The target was an ABM domain-containing protein from Pseudomonadota.

Target sequence: MSKINQTVNGGSVFRVDKFVVPAGAREEILAKVRTTHELLRLQHGFVQDFLLEQFSGPGEFNLVTIVEWESQAAVDNVVPIVKAAHERIAFNPQETIARLGVRADIANYQRVPGL

Starting minibinder sequence: NNSSSGAESAARAAELLIIIFQIYHIAENDPELAENAREVLDLLARLRMSLRQNRRIADRLEEEGLFEPIAEAARAGDMPRVFELLRPFLERLQ

The predicted pose of the binder on its target:
Amino acid sequence: MSKINQTVNGGSVFRVDKFVVPAGAREEILAKVRTTHELLRLQHGFVQDFLLEQFSGPGEFNLVTIVEWESQAAVDNVVPIVKAAHERIAFNPQETIARLGVRADIANYQRVPGL
Amino acid sequence: NNSSSGAESAARAAELLIIIFQIYHIAENDPELAENAREVLDLLARLRMSLRQNRRIADRLEEEGLFEPIAEAARAGDMPRVFELLRPFLERLQ
């Protein structure tokens, strides 16, 4: 059985969502991002967020959201809460992304040690 | 039906956060209830919500017998009832 992770270095964990958002989907995507990030800001272990829209350059992602969490445990605790919150209002992110033609690249990052 | 334990308190806090999320959703998407929702959100903002305060608020709601009626209303989508029960409570905490 292969090792799934090397080592989480014990510092902040950054959840980074990168999106390719078609022009017609912008307002609907931003509304859902806004509402979800209001919830995230109230969670234990939340440090800060950045909601960033591309204004120049040749990169393919035109919307990037970043959330810094104190620990992997904070991330693990928030995932089911966000899922439950979305279900409570009948919001299905995967279905919404597919309907709107949004492409997403989502991963967790940590600081590079020593940098 | 259960006694207040650390696990029960944490579960109430998590449910309260989901209710707050519902209130944000109403404020943005329900013209009839949006003003009520915004007023409740303003009261919450004045309390400088954090996870620690959220847990304390959820526990206080439980102590006053308000938590389960609010949570049941929220799960049923009866947001006017949520506001009716929650607003006076939040006003007392100001």

All structures and outcomes here were computed, so each verdict reflects a predicted interface and not a measured affinity.

Trial 1 made two changes to the starting binder, F21→V and M49→L. F21, on helix 1, lay against the target's T35, L39, A85, H86 and I89, while M49, in a loop, only grazed target L42. The result was a large predicted loss. V21 still reached L39, A85 and I89 but not T35 or H86, and L49 remained marginal. Valine was probably too small to replace the ring, although the changes were not tested separately.

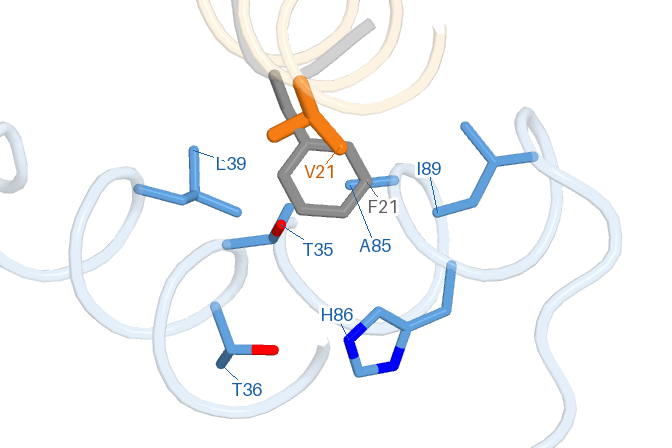
F21→V, with the old side chain in gray, the new one in orange, and target T35, T36, L39, A85, H86 and I89 in blue. The close-ups each come from a single predicted structure, whose polar contacts are dashed; the text follows the consensus of the predictions, so the two can differ.

Trial 2 combined Q22→Y with A74→W. The binder's Q22 rested on target R88 and hydrogen-bonded to it, and A74, on helix 4, brushed the same arginine. Predicted affinity decreased sharply. The variant could not be placed reliably on the target, so its contacts were unknown. Two bulky rings may have crowded R88, or the glutamine's hydrogen bond may have been missed.

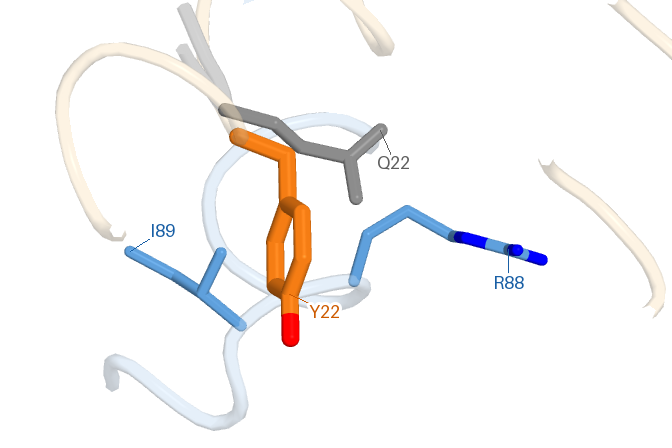
Q22→Y beside target R88 and I89.

Trial 3 tested E15→Y, at a helix 1 glutamate that formed a salt bridge with target R88. The change was predicted to be very harmful. Y15 made no consistent contact with the target, which suggests that a neutral ring could not stand in for a negative charge paired with the arginine.

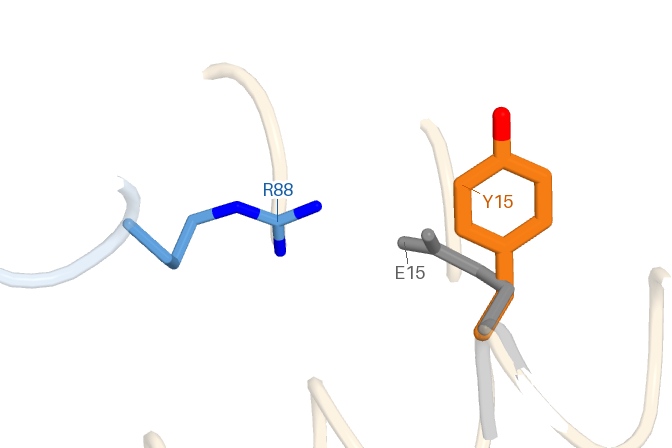
E15→Y with target R88.

In trial 4, F21→Q replaced the binder ring that spanned target T35 and L39 on one side and A85, H86 and I89 on the other. A large predicted loss followed, and no dependable binding position emerged. A flexible, polar amide was probably a poor match for this largely nonpolar patch, since burying it costs hydrogen bonds to water.

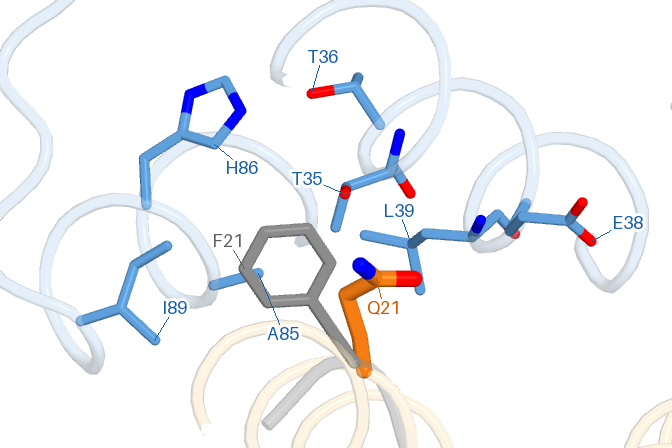
F21→Q, overlaid on the earlier design's pose, among target T35, T36, E38, L39, A85, H86 and I89.

Trial 5 paired F21→L with Y24→F. F21 occupied the patch around target L39 and A85, and the binder's Y24 lay along target E38 and hydrogen-bonded to it. Together the changes greatly decreased predicted affinity. The modelled complex was too uncertain to read. Both new side chains were hydrophobic, so ring shape at position 21 or the hydroxyl at 24 may have mattered, but this trial could not distinguish them.

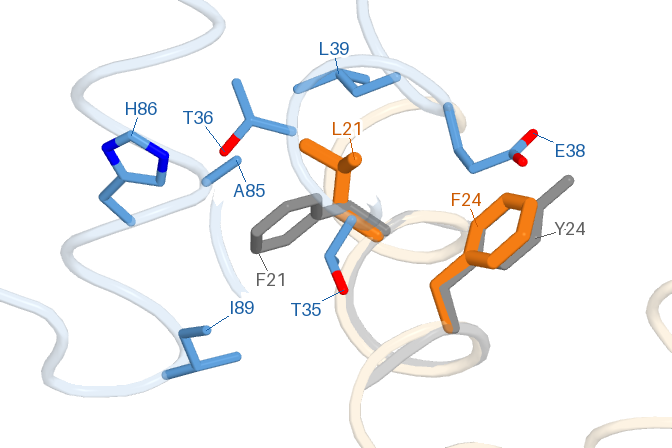
F21→L and Y24→F, superimposed on the earlier design's pose, with target residues including T35, E38, L39, A85 and I89.

Trial 6 introduced L17→Y and I18→Y. On the binder's helix 1, L17 touched target L42, and I18 sat against target A85 and R88. The pair was predicted to be very harmful, and it left the binder without a trustworthy placement. Adjacent tyrosines may have been too bulky for the helix to lie close to the target, though either alone could have been responsible.

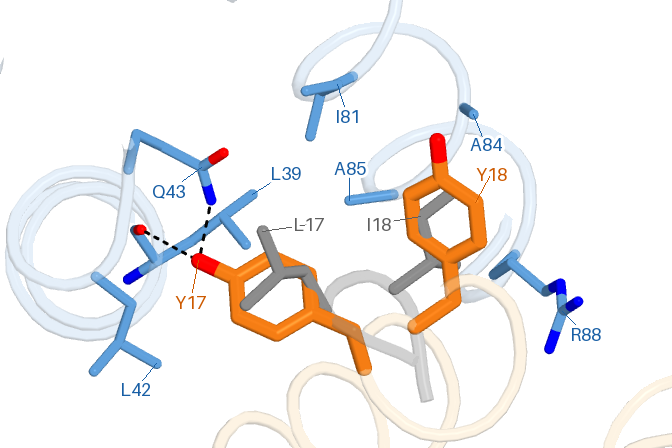
L17→Y and I18→Y near target L39, L42, Q43, I81, A84, A85 and R88.

The changes in trial 7 were I18→A and E28→Q. I18 leaned on target A85 and R88, while E28, farther along the binder helix, formed a salt bridge with target R34. The predicted loss was large. No new contacts could be assigned with confidence. Alanine offers less nonpolar surface and glutamine carries no charge, so weaker packing, a broken ion pair or both could explain the result.

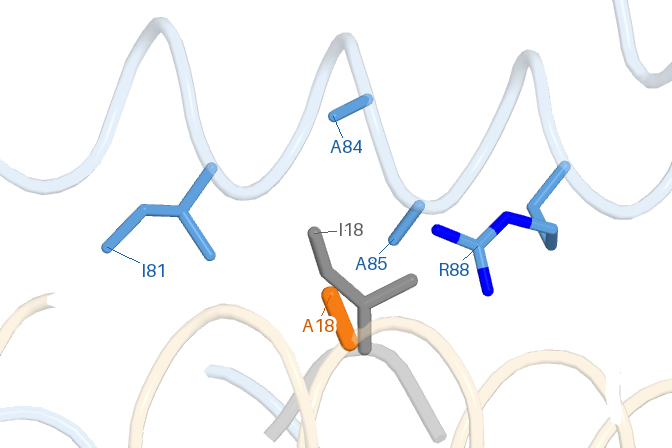
I18→A, overlaid on the earlier design's pose, with target I81, A84, A85 and R88.

Trial 8 made the single change F21→Y, at the ring contacting target T35, L39, A85, H86 and I89. Predicted affinity increased, and this variant replaced the start as the best design so far. Y21 touched the same residues as F21. Set beside the valine, glutamine and leucine variants, this suggested that the patch suited an aromatic ring, although the contacts did not explain what the hydroxyl added.

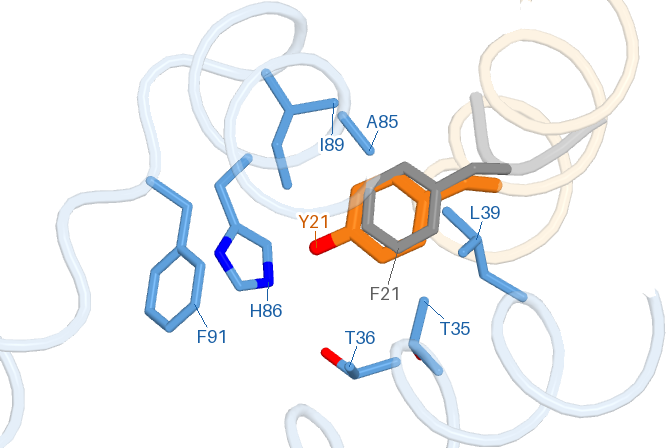
F21→Y among target T35, T36, L39, A85, H86, I89 and F91.

Trial 9 added I19→Y and Y24→Q to the Y21 design. I19 had only glancing contact with target R88, whereas Y24 met target E38 through both packing and a hydrogen bond. The outcome was a large predicted loss, with no reliable model of the bound state. Removing the ring beside E38 or adding one near R88 might each have disturbed the fit.

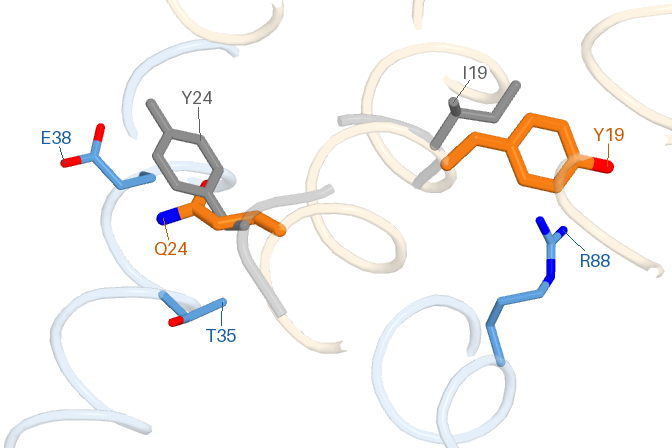
I19→Y and Y24→Q, superimposed on the earlier design's pose, with target T35, E38 and R88.

Trial 10 reversed a charge on the binder's helix 4 with R75→D. The original arginine only skimmed target R88. The change was predicted to be harmful. D75 also stayed at the fringe of R88 and formed no salt bridge, so the contacts gave no explanation. Aspartate is generally unfavorable within helices and may have unsettled the binder itself.

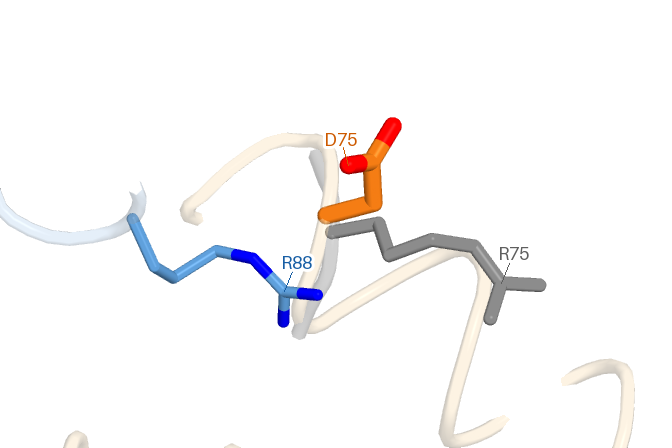
R75→D with target R88.

Trial 11 combined the reversion Y21→F with Q22→M. Y21 covered the patch around target L39 and A85, and Q22 hydrogen-bonded to target R88. Predicted affinity decreased steeply. F21 kept the ring's contacts, and M22 still lay against R88 but without the hydrogen bond. Since the loss exceeded what undoing trial 8 would suggest, that missing bond probably contributed.

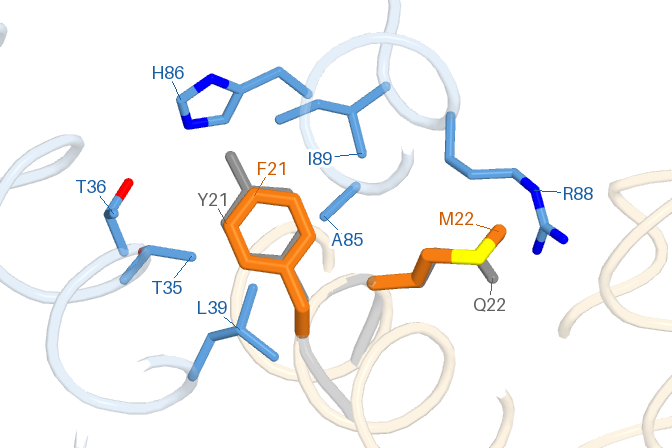
Y21→F and Q22→M with target T35, T36, L39, A85, H86, R88 and I89.

In trial 12, Y24→N shortened the binder side chain that rested on target E38 and hydrogen-bonded to it. This brought a predicted loss. N24 kept a hydrogen bond to E38 and touched target T35, but no longer lay against the glutamate. The hydrogen bond alone therefore seemed insufficient, and covering the E38 side chain may have mattered more.

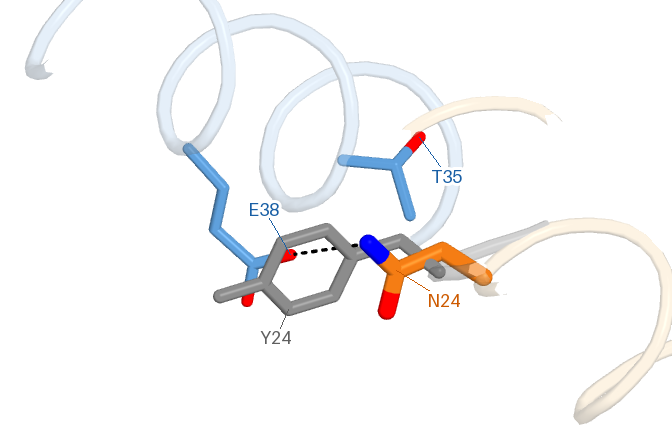
Y24→N beside target T35 and E38.

Trial 13 tested Q53→T, at a position on the binder's helix 3 with no persistent target contact. The change was predicted to be helpful, and T53 joined Y21 in the best design so far. T53 made no lasting contact either, but binder L17 now reached target L39, and binder R48 met target L42. The effect was presumably indirect, perhaps a small shift in how the helices sat on the target.

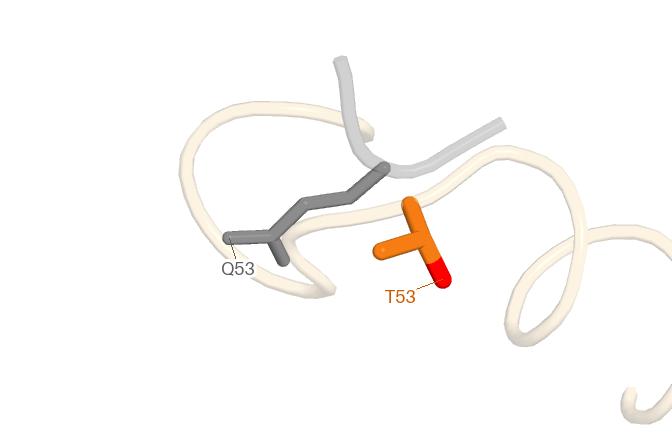
Q53→T, with no target residue near enough to be shown.

Trial 14 placed a positive charge opposite target E38 through Y24→R, replacing the ring and hydroxyl that had contacted it. The predicted loss was large. R24 formed no salt bridge or other stable target contact, and binder L17 lost a contact with target Q43. A flexible, strongly hydrated arginine apparently could not supply the packing that tyrosine had provided.

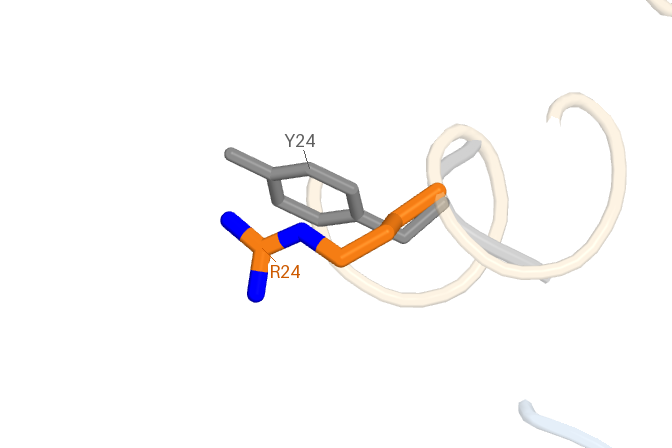
Y24→R, with the old binder overlaid on the new pose and no target residue near enough to be shown.

Trial 15 made the changes L17→H and Q22→Y. By then L17 touched target L39, L42, Q43 and I81, and Q22 still hydrogen-bonded to target R88. The combination was predicted to be very harmful, and the binder's position on the target became uncertain. Q22→Y had also been part of the loss in trial 2, which cast suspicion on it, but neither trial isolated it.

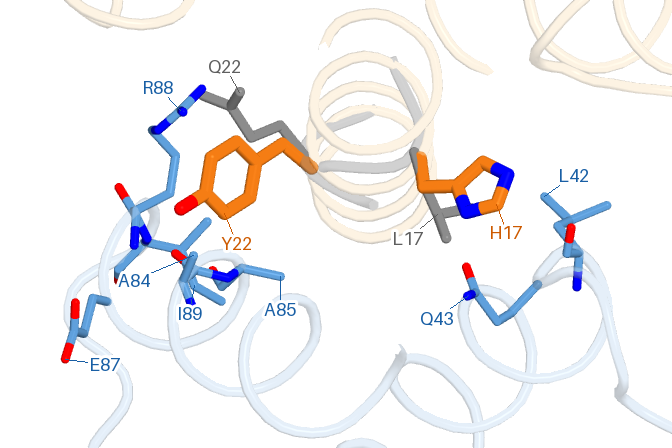
L17→H and Q22→Y, overlaid on the earlier design's pose, with target L42, Q43, A84, A85, E87, R88 and I89.

Trial 16 paired L17→S with L51→A. L17 lay among target L39, L42, Q43 and I81. L51, on helix 3, had touched target H44 in the starting design but no longer had a regular partner. The result was a predicted gain, and both changes were carried into the best design so far. S17 kept contact with L42 and hydrogen-bonded to Q43, while A51 settled against Q43. Binder I18 gained target I81, and binder M49 and N54 both gained L42. Meanwhile, binder Y21 lost target H86 and binder R48 lost L42. Smaller side chains may have let the binder sit closer around L42 and the Q43 loop, though neither change could be credited alone.

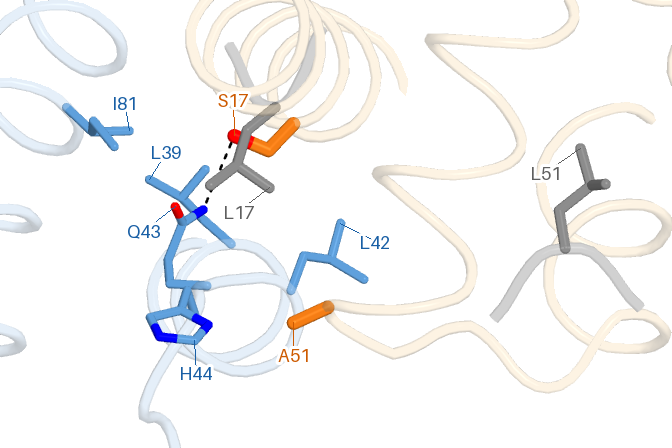
L17→S and L51→A near target L39, L42, Q43, H44 and I81.

Trial 17 tested Y24→L, again at the tyrosine that lay along target E38 and hydrogen-bonded to it. The change was predicted to be harmless but brought no clear gain, so Y24 was retained. L24 contacted target T35 and E38 without a hydrogen bond, and binder Y21 regained target H86. Together with the asparagine and arginine results, this suggested that position 24 mainly needed nonpolar bulk against E38.

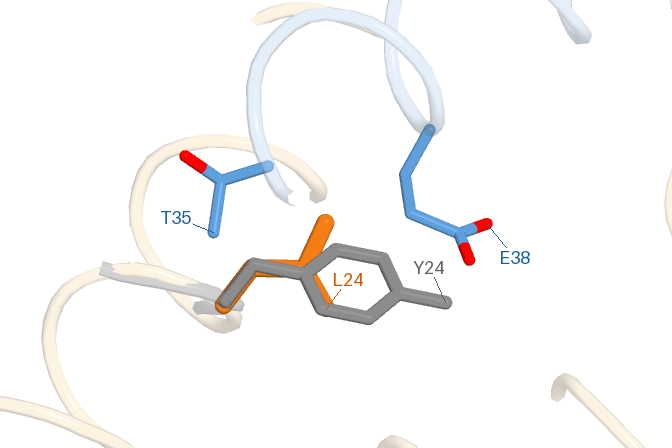
Y24→L beside target T35 and E38.

The best design overall came from trial 16 and carried L17→S, F21→Y, L51→A and Q53→T. It showed a large predicted gain over the start, and its interface was modelled with confidence.

Final sequence: NNSSSGAESAARAAELSIIIYQIYHIAENDPELAENAREVLDLLARLRMSARTNRRIADRLEEEGLFEPIAEAARAGDMPRVFELLRPFLERLQ

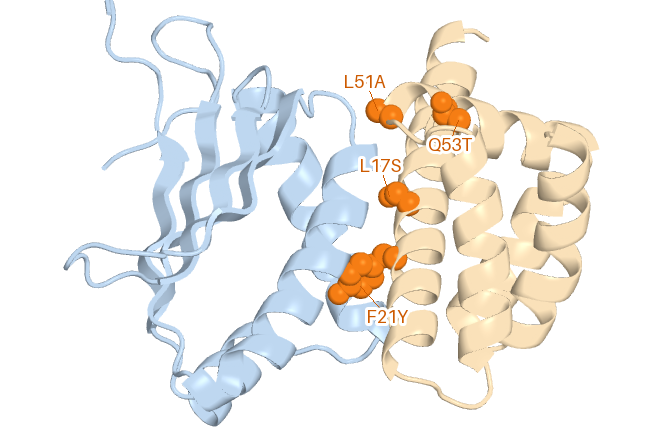
The final complex, with the target in pale blue, the binder in pale orange and the side chains that differ from the start as orange spheres.

Overall, the predictions favored a binder helix with a nonpolar center and charged partners on either side. Position 21 did best with an aromatic ring, preferably tyrosine, against target T35, L39, A85 and I89. Around it, binder A14, I18, I20 and H25 covered target I81, A84, A85, L42 and I89, though none was tested alone. Target R88 was best served by a glutamate at binder position 15 and, less certainly, a hydrogen-bonding glutamine at 22. Binder E28 paired with target R34, but its contribution was never isolated. Position 24 suited tyrosine or leucine against target E38. Near target L42 and Q43, the predictions favored small residues at 17 and 51 as a pair, along with threonine at 53 outside the interface.

The predictions argued against small or polar replacements for the ring at 21, asparagine or arginine at 24, and giving up the polar bonds to R88. Variants that added bulky rings at 17, 18, 19 or 22 also fared badly, always alongside a second change. Placing an opposite charge near a target side chain was not enough: neither R24 nor D75 on the binder formed a salt bridge, and both decreased predicted affinity.